# Side-chain swaps in a minibinder against an EthD domain-containing protein

The target is an EthD domain-containing protein from Actinomycetes.

Target sequence: MIKMVGIFKKREGLTDEEFRDYYENVHCPLFNEYLSKPGVERWTRRYLTPIAPPVTGEVRDFGFDVIVEIWCNEEFYQGFFVEPMPDEFRAMVIEDEEKLFDRSHMYMCLVDEYDTDLSSL

Starting minibinder sequence: SRERAERLMARVEAAFLRYFLLRFESLRDPSRAPELAPRIARARRDLRRAVLRAIAAQEAEGLEGSRDYKFAEFLLGVVQ

Predicted starting complex, target first:
Amino acid sequence: MIKMVGIFKKREGLTDEEFRDYYENVHCPLFNEYLSKPGVERWTRRYLTPIAPPVTGEVRDFGFDVIVEIWCNEEFYQGFFVEPMPDEFRAMVIEDEEKLFDRSHMYMCLVDEYDTDLSSL
Amino acid sequence: SRERAERLMARVEAAFLRYFLLRFESLRDPSRAPELAPRIARARRDLRRAVLRAIAAQEAEGLEGSRDYKFAEFLLGVVQ
Repeated sequence: MIKMVGIFKKREGLTDEEFRDYYENVHCPLFNEYLSKPGVERWTRRYLTPIAPPVTGEVRDFGFDVIVEIWCNEEFYQGFFVEPMPDEFRAMVIEDEEKLFDRSHMYMCLVDEYDTDLSSL
Repeated sequence: SRERAERLMARVEAAFLRYFLLRFESLRDPSRAPELAPRIARARRDLRRAVLRAIAAQEAEGLEGSRDYKFAEFLLGVVQ
């Protein structure tokens, strides 16, 4: 299981509602055909609202608006994320990203996940 | 031939772009979705057909490990 996190910032000039609407109804569905393949377990957007930390009391803008979580097998990871897509397709996707994101704040990470066994507590 | 395999991959790329461009147009303008639906369906079938031909041509040239073969095989999984 390959686990990835994307951390993105909405394009300047969008409201939170406009960002969510475009992402959910235009940008994300473009990839639905890829997601019908076996080997994708998770493909989510987690929209962020800053809150004050407990006790310390300050709301801070940390500069990101959405966390994307993707779980997939090795085959899907290689085909979709590692192998180059055609240049014209990449250009088309970049054009859509410019309508939605601040591309200078787009980060992707591989995830190494650890759980506390709550049943042992 | 090697030249035919390359030509068929160029057709895969063109069909791929045409299919996804139509899907973008439909998603960006839902009022056009009924008009675009039969065109999207045709473009999807054309892409699948192009992919199958390109895979066969790559296999005939012994190119099963190539970048082109991997891309075509990935797309076959998407559109079949």

All structures and effects on binding described here are computed predictions, not measurements.

## R23I

R23I is likely a large setback relative to the starting design. On binder helix 1, R23 lies against target L30 and hydrogen-bonds to the backbone of target P29 and L30. Isoleucine is shorter and cannot donate a side-chain hydrogen bond, which may be why the mutant has no reliable docking position. The swap is dropped.

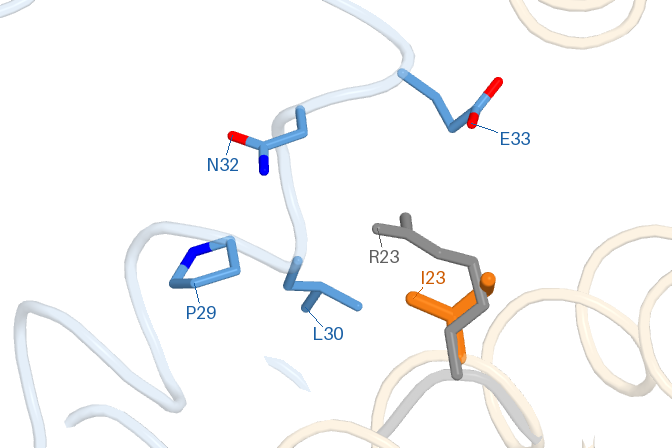
R23I overlaid on the earlier pose, with the old side chain in gray, the new one in orange and target P29, L30, N32 and E33 in blue. Each close-up shows one of several predicted models, with close polar atoms joined by dashes; the text follows the consensus of the predictions, so the two can differ.

## F20L/R28K/V78R

F20L/R28K/V78R brings a large loss in predicted affinity. In the starting binder, F20 rests on target L30, F89 and M92, R28 forms a salt bridge with target D96, and V78 on helix 3 touches target E33 and Y34. The mutant cannot be placed with confidence. Shrinking the side chain at 20 or adding charge at 78 could spoil the packing, but the effects cannot be separated. None of the swaps is kept.

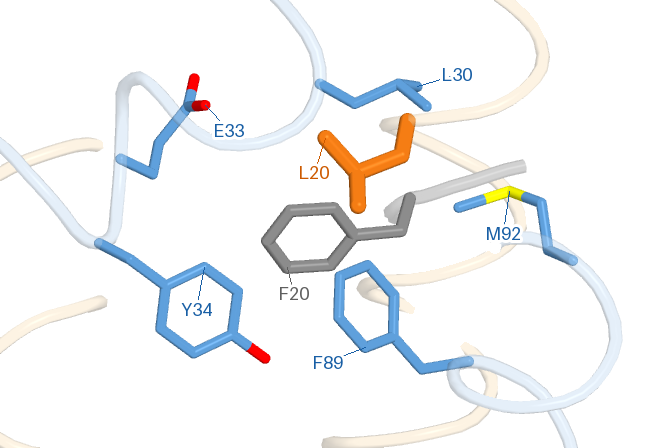
F20L beside target L30, E33, Y34, F89 and M92.

## F20W/F71M/G77E

The binder with F20W/F71M/G77E is expected to bind less avidly than the best design so far. The swaps enlarge the binder's ring at 20, remove the helix 3 ring that meets target M85 and P86, and put an acid where glycine grazes target K37. The new arrangement is uncertain, so no single swap can be blamed, and the starting design stays.

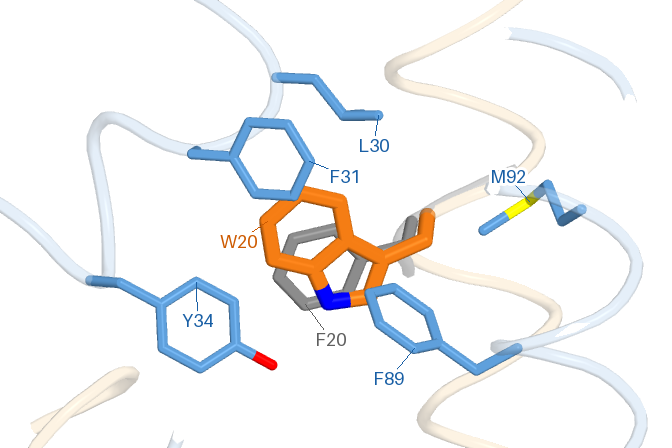
F20W among target L30, F31, Y34, F89 and M92.

## F16N

With F16N, the binder's predicted hold on the target is much looser. F16 on binder helix 1 nestles against target Y34, P86 and F89, and the mutant finds no convincing fit. Asparagine is probably too small and polar to cover this patch of ring-shaped side chains. The binder retains F16.

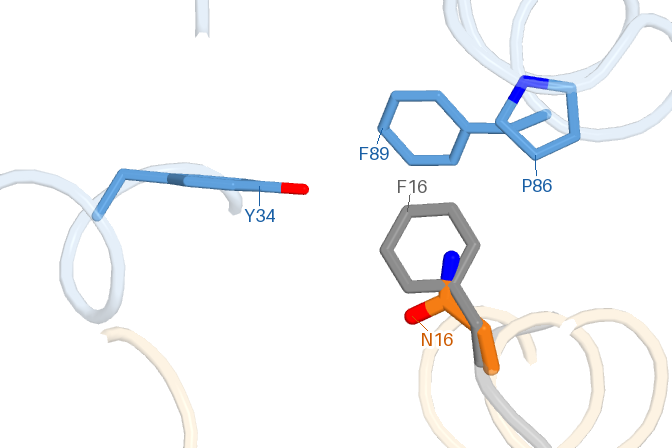
F16N overlaid on the earlier pose, near target Y34, P86 and F89.

## F74Y

Given F74Y, the mutant is expected to fall far short of the best design so far. F74 on binder helix 3 is surrounded by target Y34, K37, F76, G79 and F80. Tyrosine adds only a hydroxyl, yet the complex is no longer well defined. The pocket may lack either the room or a bonding partner for a polar group. The swap is discarded.

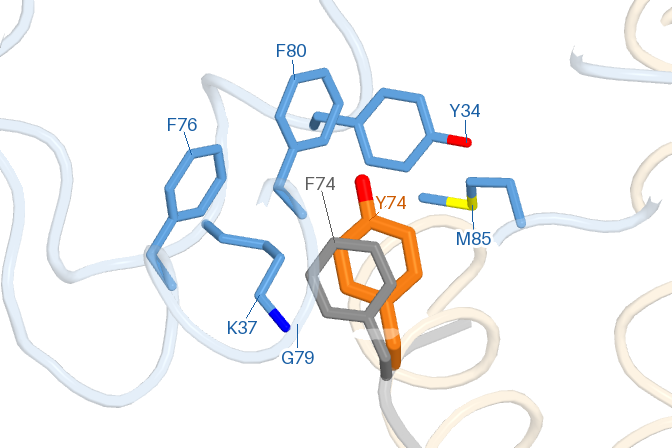
F74Y overlaid on the earlier pose, with target Y34, K37, F76, G79, F80 and M85.

## R23K

R23K is predicted to be a wash. The binder's lysine keeps the packing and backbone hydrogen bond with target L30 but gives up the bond to target P29. It also forms a salt bridge with target E33, while R44 on binder helix 2 loses its own. Set beside R23I, this suggests that the position needs a long, positively charged hydrogen-bond donor. The starting design remains the reference.

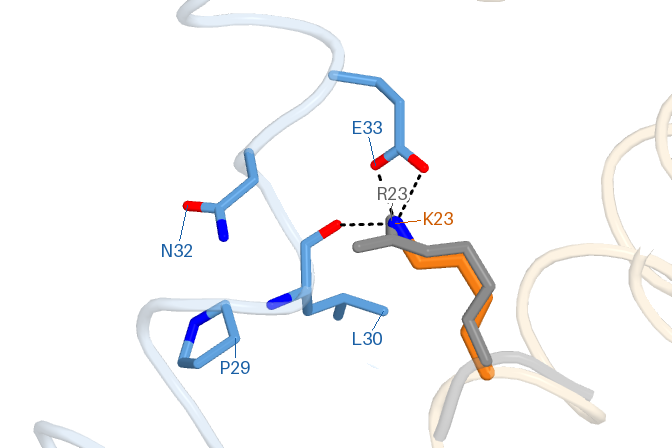
R23K next to target P29, L30, N32 and E33.

## L27A

L27A gives a steep drop in predicted affinity. L27 on binder helix 1 covers V26, P29 and L30, a nonpolar stretch of target helix. With alanine there, the binder has no dependable placement. A lone methyl group presumably cannot reach across that surface, and the leucine is kept.

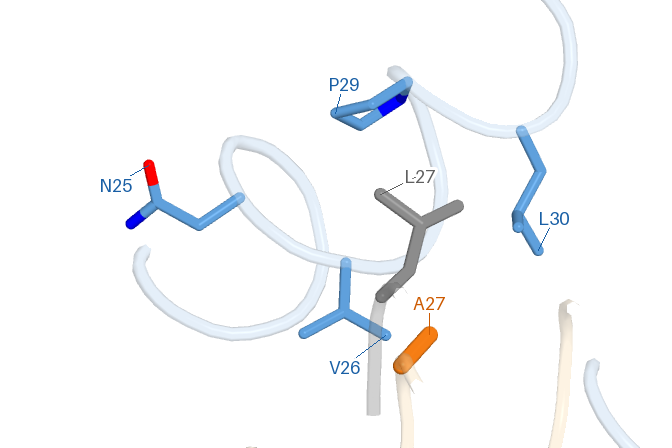
L27A facing target N25, V26, P29 and L30.

## F16V/F71Y/F74Q

The binder with F16V/F71Y/F74Q is predicted to bind far less avidly than the best design so far. The replaced phenylalanines together cover a target surface that includes Y34, F80, M85, P86 and F89, and no trustworthy contacts emerge for their substitutes. The result agrees with the sensitivity of binder positions 16 and 74 but says little about F71Y alone. All three swaps are dropped.

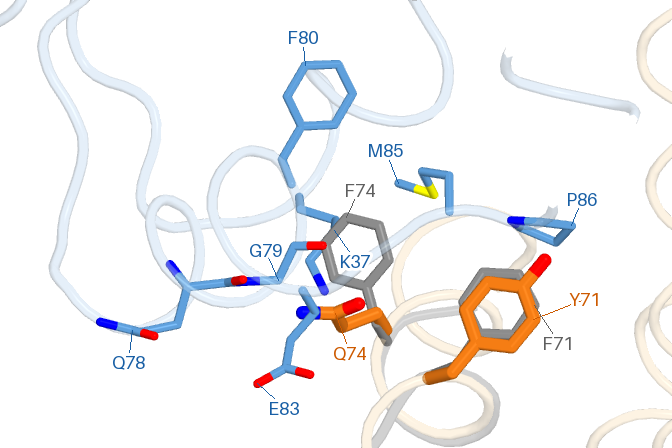
F74Q and F71Y overlaid on the earlier pose, near target K37, G79, F80, E83, M85 and P86.

## R28W

The swap R28W leaves the modelled hold on the target much looser. R28 on binder helix 1 pairs with target D96 while sitting close to the like charge of target K99. Tryptophan removes both the attraction and the repulsion, and the binder's position becomes uncertain. Its bulky double ring may fit poorly, though no contacts are available to confirm this. The design is unchanged.

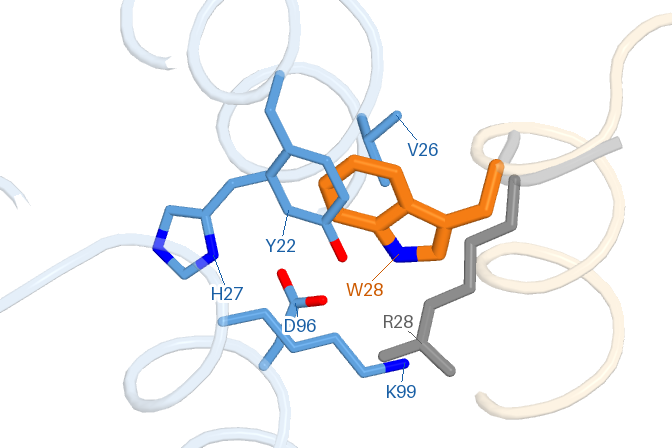
R28W overlaid on the earlier pose, with target Y22, V26, H27, D96 and K99.

## Y19K/R28K/G77Y

Given Y19K/R28K/G77Y, the mutant is expected to roughly equal the best design so far. Binder K19 forms a salt bridge with target E33, which the tyrosine only brushes, and binder Y77 leans on target K37. Binder K28, however, loses the bridge to target D96 and stays near target K99.

Nearby, binder R23 trades packing on target L30 for a bridge to E33, binder F24 reaches target V26, and binder F74 leaves target K37. The gains and losses may cancel, and the swaps are not carried forward.

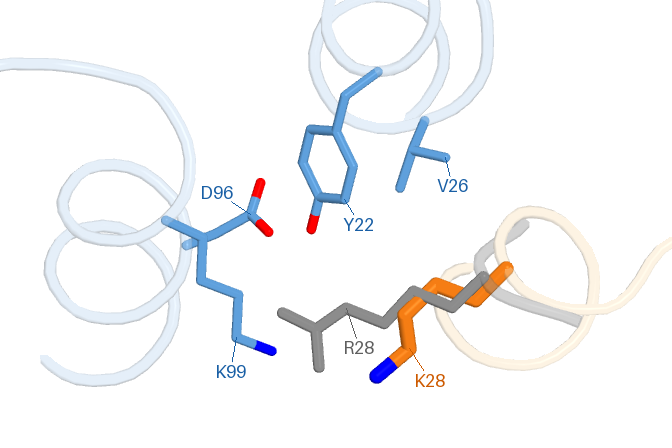
R28K near target Y22, V26, D96 and K99.

## R28E

R28E likely makes little difference to predicted binding. Reversing the charge exchanges the salt bridge to target D96 for one to target K99. Binder F20, R23 and F24 pick up contacts with target F31, E33 and V26, respectively, while binder F16 loses target P86. The bridge from 28 to target D96 thus appears dispensable, so its loss alone is unlikely to explain R28W. The starting design stays.

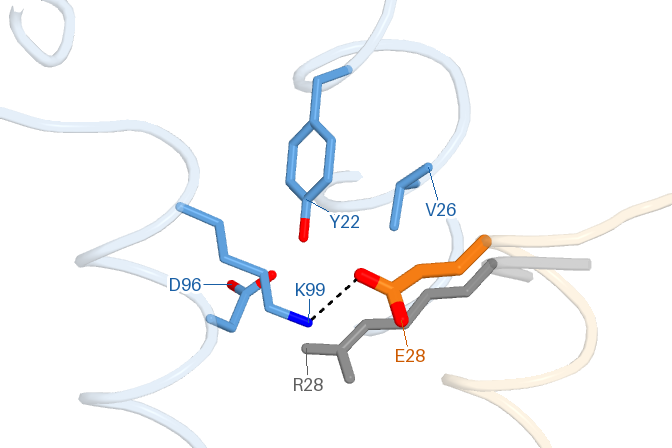
R28E with target Y22, V26, D96 and K99.

## F74D

F74D leads to a large loss of predicted affinity. The binder gives up the ring that fits among target Y34, F76 and F80, and no clear binding mode remains. Although target K37 is nearby, placing a short, charged side chain in this aromatic pocket is probably too costly. The swap is rejected.

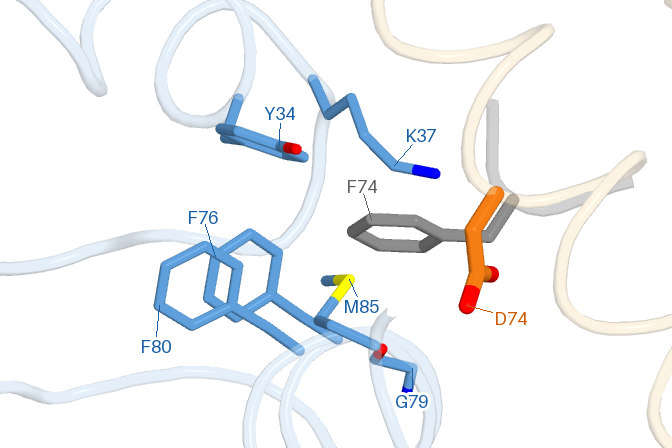
F74D overlaid on the earlier pose, among target Y34, K37, F76, G79, F80 and M85.

## E13H/R23K/F24R

The binder with E13H/R23K/F24R is expected to bind more avidly than the best design so far. All three swaps lie on helix 1. Binder H13 touches target P86, as the glutamate does, and binder K23 again bonds to the backbone of target L30 and pairs with target E33.

The binder's original F24 lies against target L30, M92 and D96. Arginine preserves the packing on L30 and M92, and adds a hydrogen bond to the M92 backbone and a salt bridge with target E95. Its nonpolar stem and charged tip seem suited to this border between greasy and acidic surface, although no mutant tests F24R alone. All three swaps are carried forward.

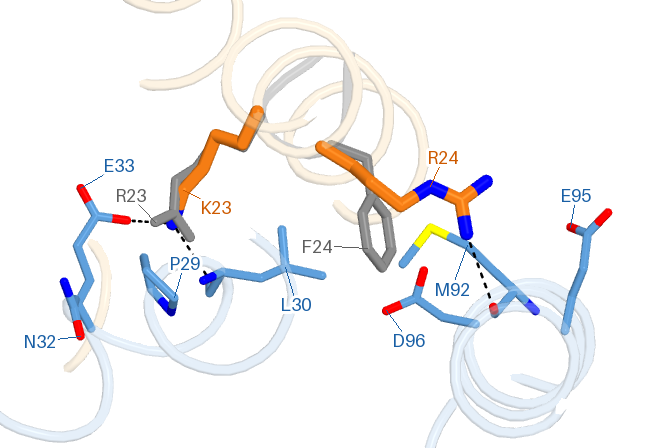
F24R and R23K alongside target P29, L30, E33, M92, E95 and D96.

## R28Y

Adding R28Y makes the predicted hold on the target much tighter. In the best design so far, binder R28 hydrogen-bonds to target Y22 and pairs with target D96, but remains close to target K99. Tyrosine replaces these interactions with packing against the Y22 ring.

Other contacts adjust. Binder H13 moves from target P86 to E88, F16 gains target M92, F20 loses target F89, L21 loses target M92, and R24 approaches the like charge of target K99. A single ring may fit beside target Y22 where tryptophan's does not, but R28W is made with binder F24 still present, so the neighbors could matter too. R28Y is kept.

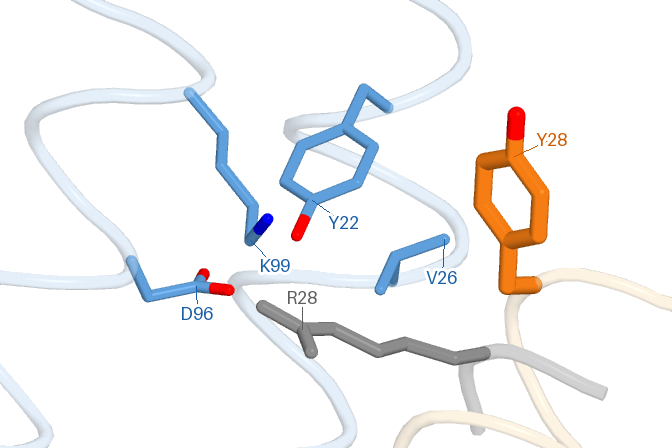
R28Y beside target Y22, V26, D96 and K99.

## L27N

Given L27N, the mutant is expected to bind far more weakly than the best design so far. Binder L27 still spans target V26, P29 and L30 before the swap, and afterward the docking is unresolved. Asparagine is close to leucine in size but polar, so this result and L27A together suggest that both bulk and nonpolar character matter. Leucine stays.

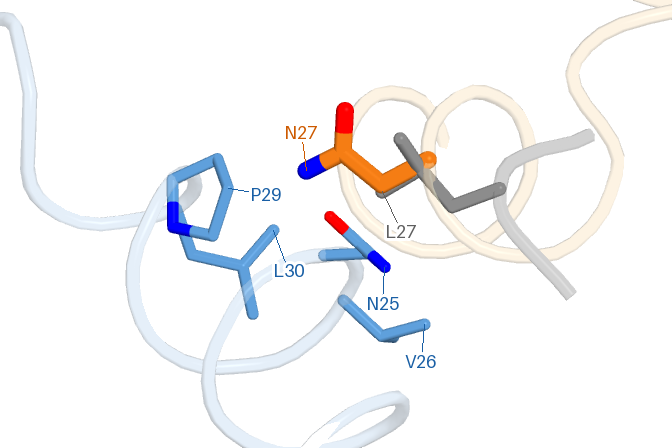
L27N opposite target N25, V26, P29 and L30.

## F16H

F16H is likely an improvement in predicted binding. The binder's histidine packs against target Y34, F89 and M92, just as the phenylalanine does, and adds a hydrogen bond to Y34. Unlike asparagine, it offers polarity while keeping a flat aromatic ring, which plausibly explains their different outcomes.

Elsewhere, binder H13 regains target P86, K70 pairs with target E83, and F71 exchanges target E88 for M85. Binder R67 loses a bridge to target D87, and F74 loses contact with target F89. F16H joins the design.

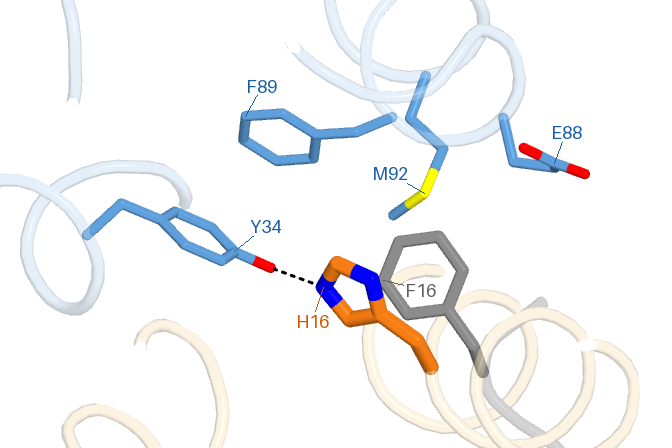
F16H with target Y34, E88, F89 and M92.

## F20G

F20G causes a large fall in predicted affinity. Binder F20 fills the space between target L30, F31 and M92, whereas glycine hardly reaches the target. The binder shifts, so that its H16 no longer packs against target Y34 and M92 and its H13 leaves target E88. New contacts from binder R24 to target M92 and from binder Y28 to target D96 apparently cannot compensate. The ring probably seats helix 1, which glycine may also destabilize. The swap is dropped.

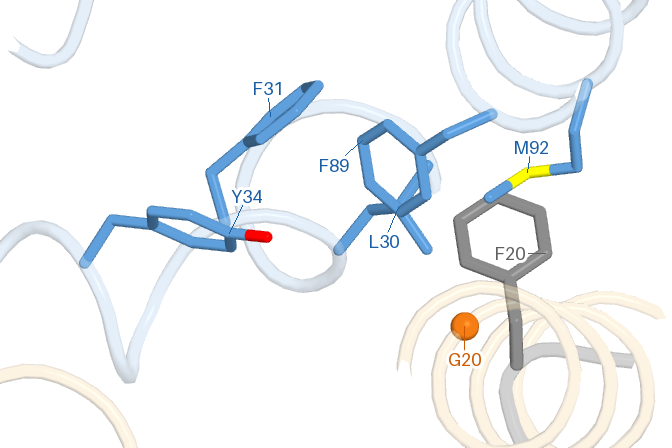
F20G near target L30, F31, Y34, F89 and M92.

## E13H/F16H/R23K/F24R/R28Y

The best design overall carries E13H/F16H/R23K/F24R/R28Y, all on helix 1. It is predicted to bind far better than the starting design, and its interface is modelled with confidence.

Final sequence: SRERAERLMARVHAAHLRYFLLKRESLYDPSRAPELAPRIARARRDLRRAVLRAIAAQEAEGLEGSRDYKFAEFLLGVVQ

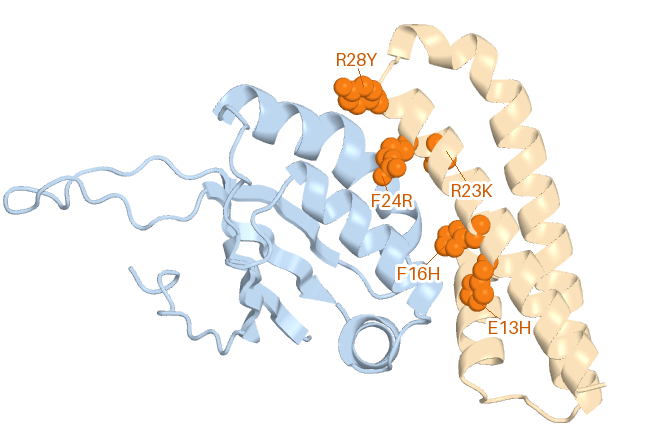
The whole final complex, with the target in pale blue, the binder in pale orange and the side chains that differ from the start as orange spheres.

## What the target wants from a binder

The predictions favor nonpolar anchors at binder positions 20, 27 and 74. These are phenylalanine against target L30, F31 and M92, leucine across target V26, P29 and L30, and phenylalanine among target Y34, K37, F80 and M85. Binder position 16 does best with an aromatic ring, especially histidine, which can also hydrogen-bond to target Y34.

Around these anchors, the predictions favor lysine or arginine at binder position 23, near target L30 and E33, and tyrosine at 28, against target Y22. Arginine at binder position 24 reaches target E95 and D96 in the final design, though it and histidine at 13 are supported only as part of a combined swap.

The swaps predicted to be worth avoiding are those that shrink an anchor or make it polar, even by one hydroxyl at 74, along with asparagine at 16, isoleucine at 23 and, at least in the starting design, tryptophan at 28. Rearranging salt bridges around target E33, D96 and K99 does little by itself for predicted binding.